# Designing a Two-Helix Minibinder against a Histidine Kinase Segment from *Methanosarcina vacuolata*

## The target and its binding site

The target is a sensory transduction histidine kinase from *Methanosarcina vacuolata*, possibly a single domain of it. Kinases of this family help cells sense and respond to signals.

Target sequence: MDNLNRIFNEVQDIEKAQSDYWKQIDQMQTVPVENMRLENEELLKNILKELKGISRKLDTLGEISKELKEIREISKNLTIAGETANTCIGIA

The site is mostly helical. Its first stretch carries Ile7, Val11, Ile14, Tyr21, Trp22, Ile25 and Met28, its second Ile47, Leu51, Ile54 and Leu58, and its third Ile71, Ile74 and Leu78. Charged residues such as Glu10, Glu15, Lys57, Glu67 and Glu70 lie among these greasy ones, so a binder meets both oily and charged surface.

The starting binder is a 79-residue minibinder of two helices joined by a loop.

Starting binder sequence: SSSITRRIILKILKKINKALDYILKEIKDIIREQREIEESPKDEEEAREKIERGERELDELLSEVRKFRRILNSILKIL

This is the structural model for those sequences.
């Protein structure tokens, strides 16, 4: 009983943070690209690694699985160093 | 270019946040189910097994939620 109340309270706190995340995302869609602070490529690479580490257990939840699949597909567009044409040709 | 990278990151942000919405809804559903079992147990042994499974599932989902929050916060610092 106390464990469920603890978890419920944590969820409510996260839902409040969730609302703030949506507000921040909306605000950033109106910010000009020139004002963006995207200068740390190493930090971006670390974020991409974290995204790849998201648990495959979530893939069994249909709506979540859809979003995770799209995240993985989109993340490929940020991985430039992995393009090797010779390896792909050799397989065909 | 920087413009394409920003648009991709914003799209990822939206999808991560939407996935987080779904995880939170799943956690709340599990909590509701656990409360129903604890308040009206039909079979004491079966109820105990279901409660233990639900608690493990909740702990796993919470671990993922905390990971998603770290990722969201890290991305927002870049933007």
């Amino acid at each position: 009983m106390d464990n469920l109340n603890r978890i419920f309270n944590e969820v409510q706190d996260i839902e409040k943070a969730q609302s703030d995340y949506w507000k921040q995302i909306d605000q950033m869609q109106t910010v000009p690209v020139e004002n963006m602070r995207l200068e740390n490529e190493e930090l971006l690479k670390n974020i991409l690694k974290e995204l790849k580490g998201i648990s495959r257990k979530l893939d069994t939840l249909g709506e979540i699985s859809k979003e995770l699949k799209e995240i993985r597909e989109i993340s490929k567009n940020l991985t430039i160093a992995g393009e090797t044409a010779n390896t792909c040709i050799g397989i065909a | 270019s920087s413009s394409i990278t920003r648009r991709i990151i914003l799209k990822i942000l939206k999808k991560i946040n939407k996935a987080l919405d779904y995880i939170l809804k799943e956690i709340k559903d599990i909590i509701r189910e656990q409360r129903e079992i604890e308040e009206s147990p039909k079979d004491e042994e079966e109820a105990r097994e279901k409660i233990e499974r639900g608690e493990r599932e909740l702990d796993e989902l919470l671990s993922e939620v905390r990971k998603f929050r770290r990722i969201l916060n890290s991305i927002l610092k870049i933007l």

Every verdict on binding below is a prediction that rests on how a modelled interface is scored, and the structures are likewise computed, not measured. Each candidate is compared with the parent, the best design so far.

## Histidine for Leu10, aspartate for Glu64, isoleucine for Leu76

The first candidate places histidine in place of Leu10, aspartate in place of Glu64 and isoleucine in place of Leu76. It is predicted to diminish binding greatly, so the parent stays. In the parent, binder Glu64 hydrogen-bonds to the backbone of target Ser55 and touches Leu58; Asp64 instead forms a salt bridge with target Lys57. His10 gains a hydrogen bond to the backbone of target Ile25, while Ile76 loses Met28. The shorter aspartate may cost useful reach, but the three edits cannot be separated.

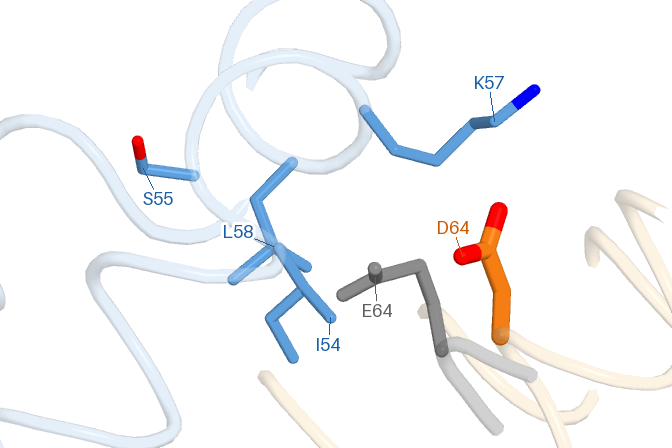
Aspartate in place of binder Glu64, with the old side chain gray, the new one orange and target Ile54, Ser55, Lys57 and Leu58 blue. Each close-up shows one of several predicted models, with close polar atoms joined by dashes; the discussion ignores those that don't recur across predictions.

## Isoleucine for Leu20, alanine for Glu64, lysine for Arg69

This candidate combines isoleucine in place of Leu20, alanine in place of Glu64 and lysine in place of Arg69. By the model it binds about as well as the parent, which is kept. Ala64 loses the hydrogen bond to target Ser55 but still meets Leu58. Residue 69 moves from target Ile14 to Tyr21, and Ile20 stays against Gln18. Keeping the positive charge at 69 and a greasy residue at 20 probably makes these mild substitutions.

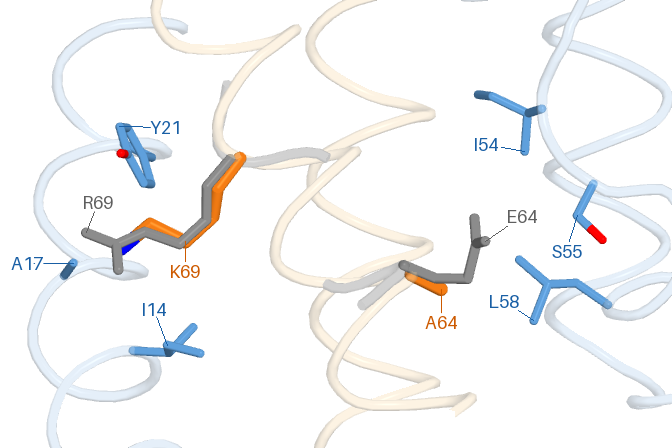
Alanine in place of binder Glu64 and lysine in place of Arg69, near target Ile14, Ala17, Tyr21, Ile54, Ser55 and Leu58.

## Phenylalanine for Arg6, isoleucine for Ala19

Here phenylalanine stands in place of Arg6 and isoleucine in place of Ala19. The calculation sees no real difference, and neither edit is carried forward. Binder Arg6 hydrogen-bonds to the backbone of target Met28 and Val31; Phe6 gives that up and settles against Met28, Met36 and Leu38. Ile19 trades target Glu67 for Leu58, and the whole pose shifts. Greasy contact may roughly repay the lost hydrogen bonds.

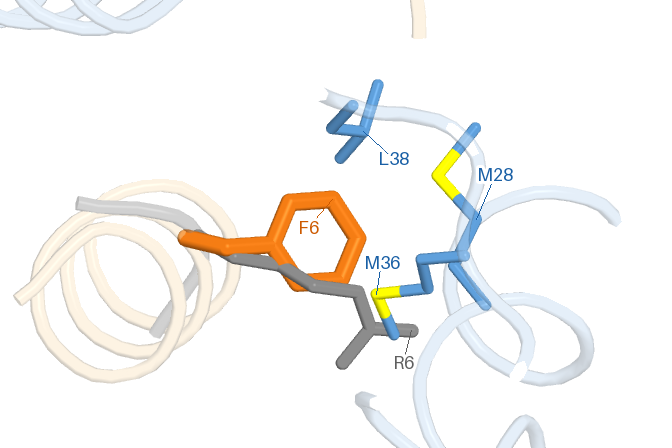
Phenylalanine in place of binder Arg6, with the old binder laid onto the new pose and target Met28, Met36 and Leu38 shown.

## Lysine for Glu55, glycine for Ser74

The next candidate carries lysine in place of Glu55 and glycine in place of Ser74. It scores far below the parent, which remains unchanged. Binder Glu55 only grazes target Asn3, whereas Ser74 sits against Ile47. The model cannot place the edited binder reliably, so its new contacts are unknown. Glycine removes a side chain and tends to loosen a helix, which may contribute, though the lysine is not ruled out.

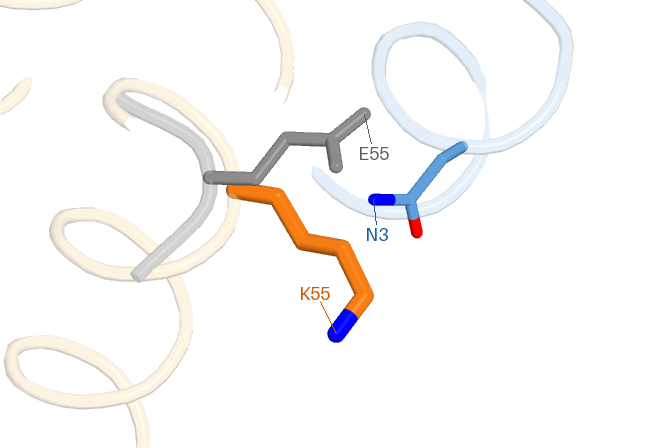
Lysine in place of binder Glu55, with the variant laid onto the earlier design's pose and target Asn3 shown.

## Arginine for Glu26, glycine for Leu72

This pair puts arginine in place of Glu26 and glycine in place of Leu72. It ranks level with the parent, and the parent is retained. Binder Leu72 lies against target Tyr21, and Gly72 has almost nothing left to offer there. Arg26 finds no lasting partner after Glu26 gives up Leu61. New contacts from binder Leu10 to Met28 and Ile12 to Leu51 may offset these losses, but the contacts do not settle the matter.

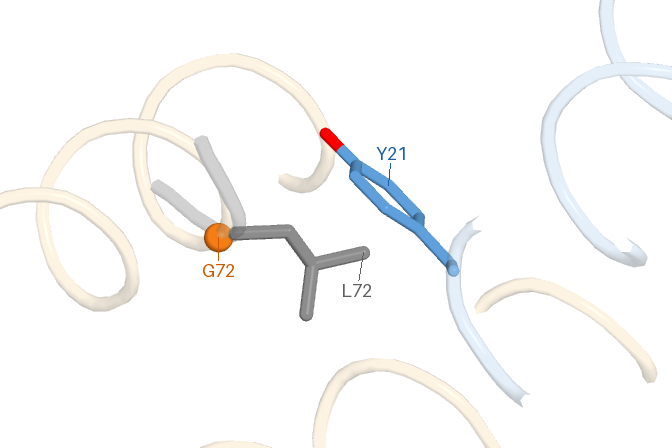
Glycine in place of binder Leu72, beside target Tyr21.

## Glutamine for Leu24, methionine for Glu64

Glutamine in place of Leu24 is joined by methionine in place of Glu64. The candidate is far less likely to bind, by the model, and is set aside. Binder Leu24 rests on target Ile14, and Glu64 holds the backbone of Ser55. No dependable placement emerges for the edited binder, so replacement contacts cannot be read. Polar glutamine probably suits an oily spot poorly, but methionine's share is unresolved.

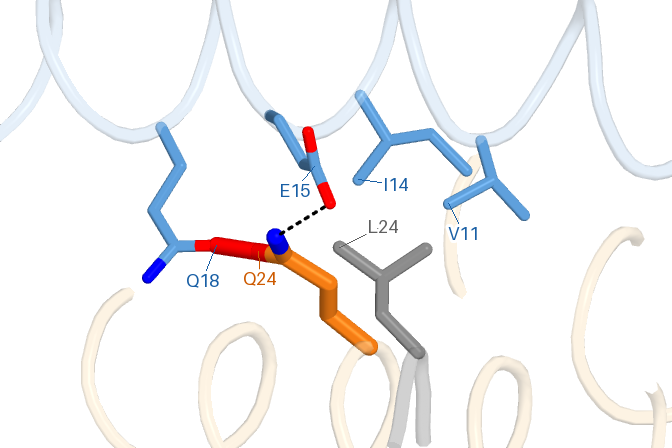
Glutamine in place of binder Leu24, with target Val11, Ile14, Glu15 and Gln18.

## Tyrosine for Arg6, methionine for Leu79

Tyrosine in place of Arg6 now comes with methionine in place of Leu79. Predicted binding is essentially unchanged, and the parent stands. Like phenylalanine before it, Tyr6 exchanges hydrogen bonds to the target backbone for contact with Met28, Met36 and Leu38. Met79 keeps target Met28 but loses Met36, and the pose shifts. An aromatic ring's broad greasy surface may again compensate for the missing arginine.

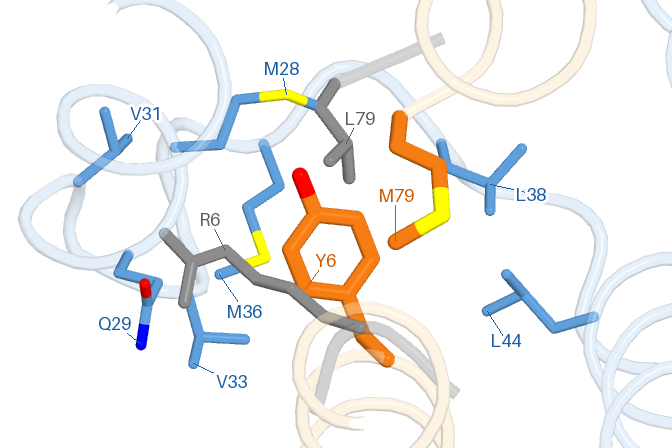
Tyrosine in place of binder Arg6 and methionine in place of Leu79, with target Met28, Gln29, Val31, Val33, Met36, Leu38 and Leu44.

## Glutamate for Lys15, leucine for Phe68

This candidate has glutamate in place of Lys15 and leucine in place of Phe68. It is favored by the calculation, and both edits pass into a new parent. Binder Lys15 had salt bridges with target Glu67 and Glu70; Glu15 loses them and rests near Ala81. Leu68 keeps Ile54 but drops Leu58 and Leu68 of the target. The pose shifts, bringing binder Leu10 and Leu13 against Met28. That added greasy contact may help, although the local changes alone do not explain the gain.

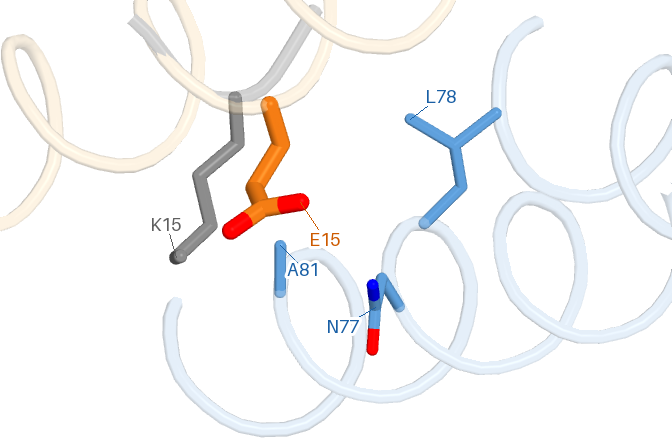
Glutamate in place of binder Lys15, with the old binder laid onto the new pose and target Asn77, Leu78 and Ala81 shown.

## Tyrosine for Ala19, threonine for Glu57, tyrosine for Ile78

Tyrosine in place of Ala19, threonine in place of Glu57 and tyrosine in place of Ile78 are tried together on the new parent. The result ranks worse, leaving that parent in place. Ala19 and Ile78 of the binder touch target Leu78 and Leu43, but neither tyrosine finds a steady contact. Thr57 loses a hydrogen bond to target Ser65. The bulky tyrosines may fit poorly, though no edit is isolated.

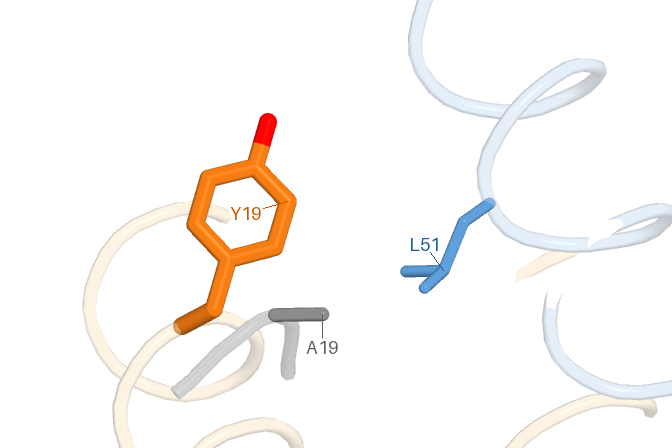
Tyrosine in place of binder Ala19, with the old binder laid onto the new pose and target Leu51 shown.

## Leucine for Arg6, aspartate for Arg35, methionine for Arg69

Three arginines change: leucine in place of Arg6, aspartate in place of Arg35 and methionine in place of Arg69. Binding is predicted to fall sharply, and all three edits are dropped. Leu6 reaches target Asn40, Leu43, Leu44 and Ile47 in a different pose, losing hydrogen bonds to the backbone of Gln29 and Val31. Asp35 no longer holds Asn5, while Met69 meets Ala17, Gln18 and Leu51. Losing several polar anchors at once may outweigh the new greasy contact.

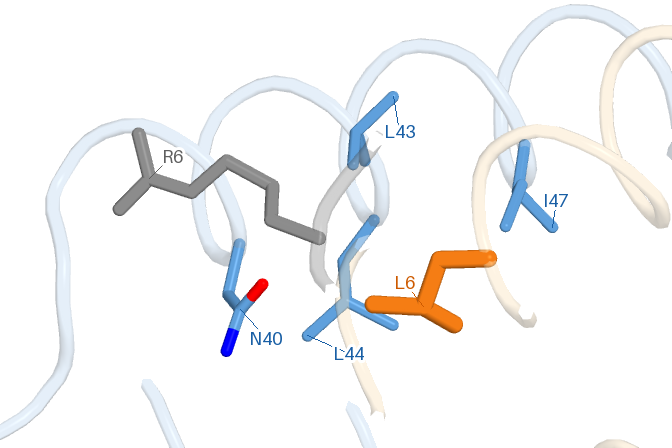
Leucine in place of binder Arg6, with the old binder laid onto the new pose and target Asn40, Leu43, Leu44 and Ile47 shown.

## Tyrosine for Lys28, glutamine for Arg66, phenylalanine for Leu72

Next come tyrosine in place of Lys28, glutamine in place of Arg66 and phenylalanine in place of Leu72. The model places this candidate far below the parent, which is kept. Salt bridges from binder Lys28 to target Glu15 and from Arg66 to Glu10 become plain hydrogen bonds. Phe72 retains Tyr21 and adds Ile25. Removing two positive charges that face acidic residues is a plausible cost, but phenylalanine's effect remains unseparated.

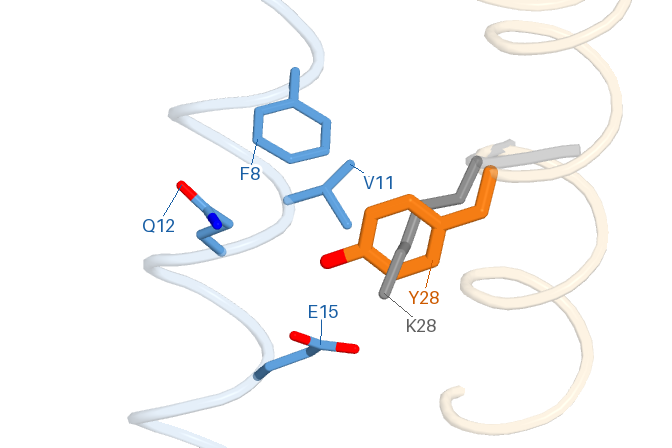
Tyrosine in place of binder Lys28, with the old binder laid onto the new pose and target Phe8, Val11, Gln12 and Glu15 shown.

## Aspartate for Glu55, serine for Glu64

This candidate uses aspartate in place of Glu55 and serine in place of Glu64. It scores below the parent, so nothing is carried forward. Binder Glu64 lies along target Ile54, Lys57 and Leu58; Ser64 keeps only Leu58. Nearby, binder Glu60 loses its salt bridge with Lys57. Residue 55 has little contact either way. Serine's smaller size may explain the thinner contact at 64, but the pair is not separated.

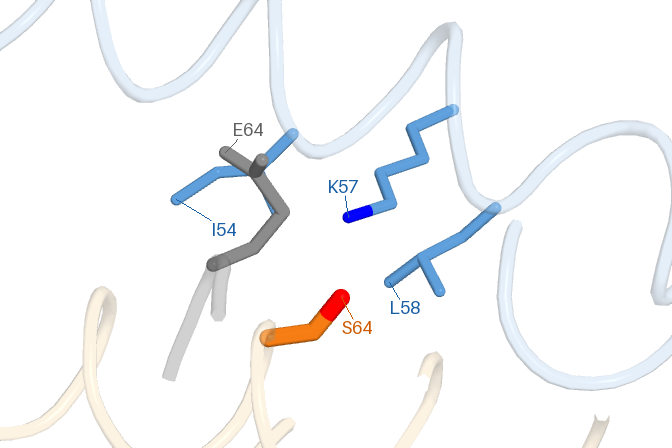
Serine in place of binder Glu64, near target Ile54, Lys57 and Leu58.

## Valine for Lys18, Ile23 and Lys67

Valine appears three times: in place of Lys18, in place of Ile23 and in place of Lys67. The calculation strongly disfavors the set, and the parent persists. Val18 still meets target Trp22, and Val67 still meets Ile54. Val23, however, exchanges Leu58 and Ile71 for Ile64. The pose shifts, and binder Glu60 loses its salt bridge with Lys57. Valine's smaller side chain may fill the space at 23 less well, though the edits act together.

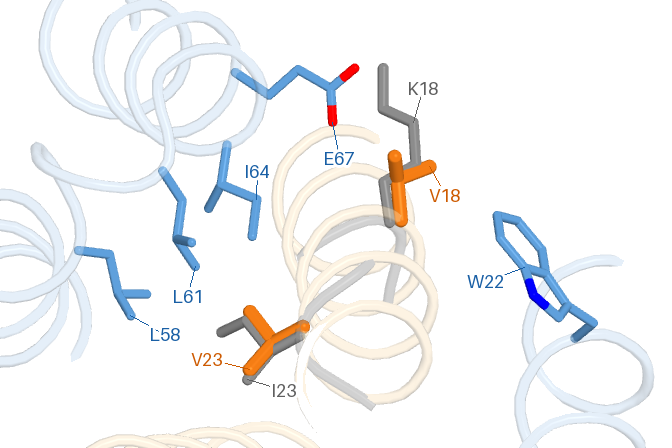
Valine in place of binder Ile23 and Lys18, with the old binder laid onto the new pose and target Trp22, Leu58, Leu61, Ile64 and Glu67 shown.

## Lysine for Glu64, valine for Ile71, methionine for Ile78

Lysine in place of Glu64 is combined with valine in place of Ile71 and methionine in place of Ile78. This ranks worse than the parent, which is unchanged. Lys64 is left against target Lys57, without Ile54 or Leu58. Val71 keeps Glu50 but loses Ile47 and Leu51, while Met78 still touches Leu43. Like charges at 64 may contribute to the predicted loss, as may the smaller valine.

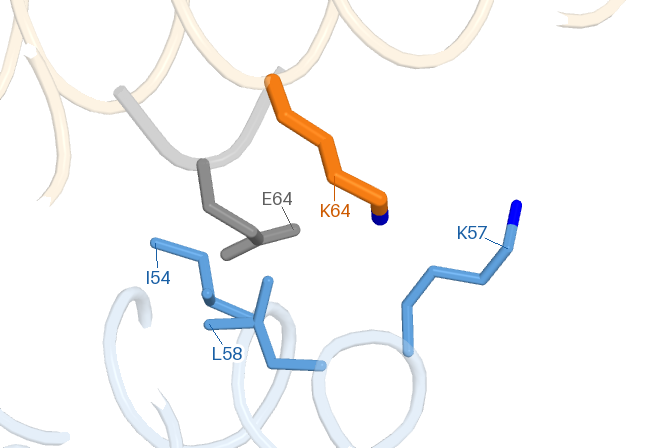
Lysine in place of binder Glu64, near target Ile54, Lys57 and Leu58.

## Arginine for Glu26, glutamate for Ser40

Arginine in place of Glu26 returns, now with glutamate in place of Ser40. The two designs are predicted to bind about equally, and the parent is retained. Binder Glu26 sits near like-charged target Glu70; Arg26 forms a salt bridge with Glu63. Residue 40 has no steady contact before or after. The better charge match may be offset by losses elsewhere, including the hydrogen bond from binder Asp21 to Trp22.

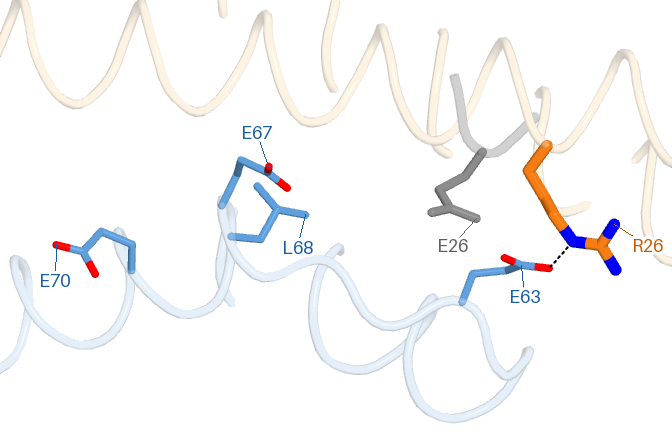
Arginine in place of binder Glu26, with target Glu63, Glu67, Leu68 and Glu70.

## Glutamate for Ser3, leucine for Asn17, leucine for Ile23

This candidate sets glutamate in place of Ser3, leucine in place of Asn17 and leucine in place of Ile23. It is predicted to boost binding, and all three edits enter the new parent. Asn17 of the binder hydrogen-bonds to target Gln18; Leu17 gives that up but lies against Tyr21, Trp22 and Ile25. Leu23 keeps Leu58 without Ile71, and Glu3 just reaches Val33. Leucine's greasy side chain probably suits the site at 17, though its share of the gain is not isolated.

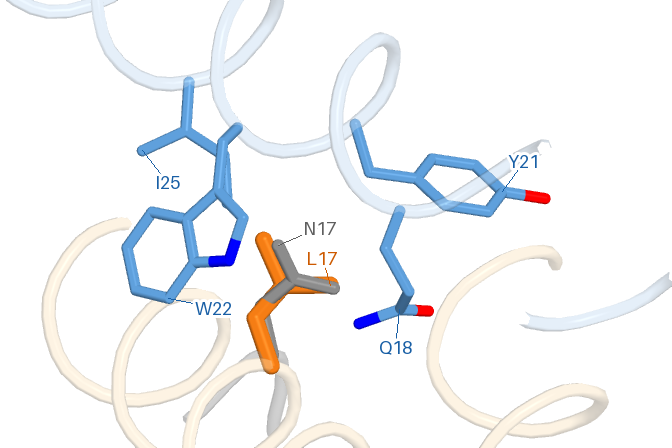
Leucine in place of binder Asn17, with target Gln18, Tyr21, Trp22 and Ile25.

## Asparagine for Ser2, arginine for Glu26, glutamate for Ile30

Asparagine in place of Ser2, arginine in place of Glu26 and glutamate in place of Ile30 are added to this parent. The candidate is less likely to bind, by the model, and the parent holds. Asn2 still meets target Val33, and Arg26 exchanges Leu68 for a salt bridge with Glu63. Residue 30 makes no steady target contact in either design. Binder Tyr22 loses hydrogen bonds to the backbone of Glu70 and Ile71, which may matter, but the contacts do not identify the responsible edit.

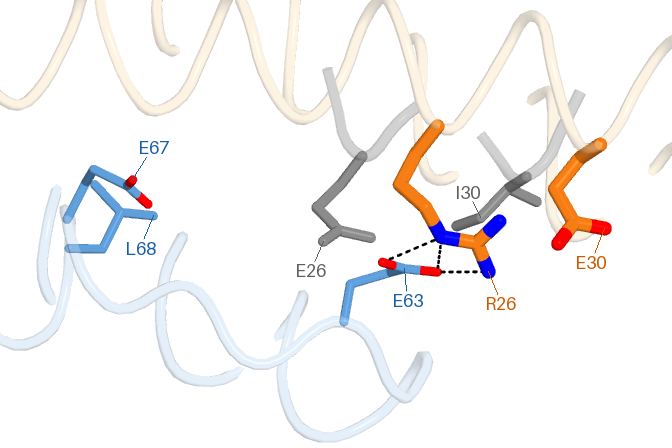
Arginine in place of binder Glu26 and glutamate in place of Ile30, with target Glu63, Glu67 and Leu68.

## The final design

The overall best is the last parent, carrying Glu3, Glu15, Leu17, Leu23 and Leu68. It is predicted to bind far better than the starting design.

Final binder sequence: SSEITRRIILKILKEILKALDYLLKEIKDIIREQREIEESPKDEEEAREKIERGERELDELLSEVRKLRRILNSILKIL

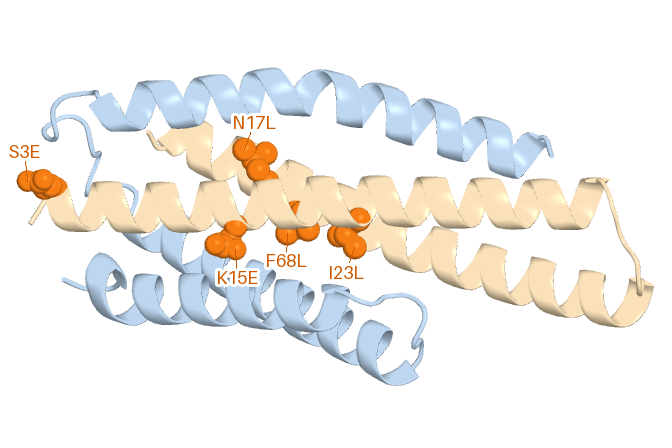
The whole final complex, with the target pale blue, the binder pale orange and the side chains that differ from the start shown as orange spheres.

## What this target wants from a binder

The predictions favor a greasy interface framed by matched charges. On the binder's first helix, Leu13 and Leu17 cover target Tyr21, Trp22, Ile25 and Met28, while Leu24, Ile27 and Ile31 follow the oily line from Ile14 to Ile7. On its second helix, Leu58, Leu62 and Val65 meet the same line, and Ile71 and Ile75 cover Ile47. These positions call for greasy side chains that fill the space. Polar glutamine at 24 and smaller valine at 23 or 71 appear only in disfavored combinations.

Around this core, Lys28 and Arg66 suit target Glu15 and Glu10, and Glu60 suits Lys57. Neutral replacements at 28 and 66 fare badly together. Yet charge matching is not a complete guide: Glu15 belongs to a favored pair despite losing salt bridges, and Arg26 brings no predicted gain in any of its three combinations.

Position 6 accepts arginine or, in the starting design, an aromatic ring; leucine there appears only in a strongly disfavored set. At 64, glutamate is the safest choice: alanine is neutral in its combination, but aspartate, methionine, serine and lysine all accompany losses. Tyrosine at 19 or 78 is best avoided on present evidence. Because every candidate combines edits, these are leads for single-edit tests, not settled rules.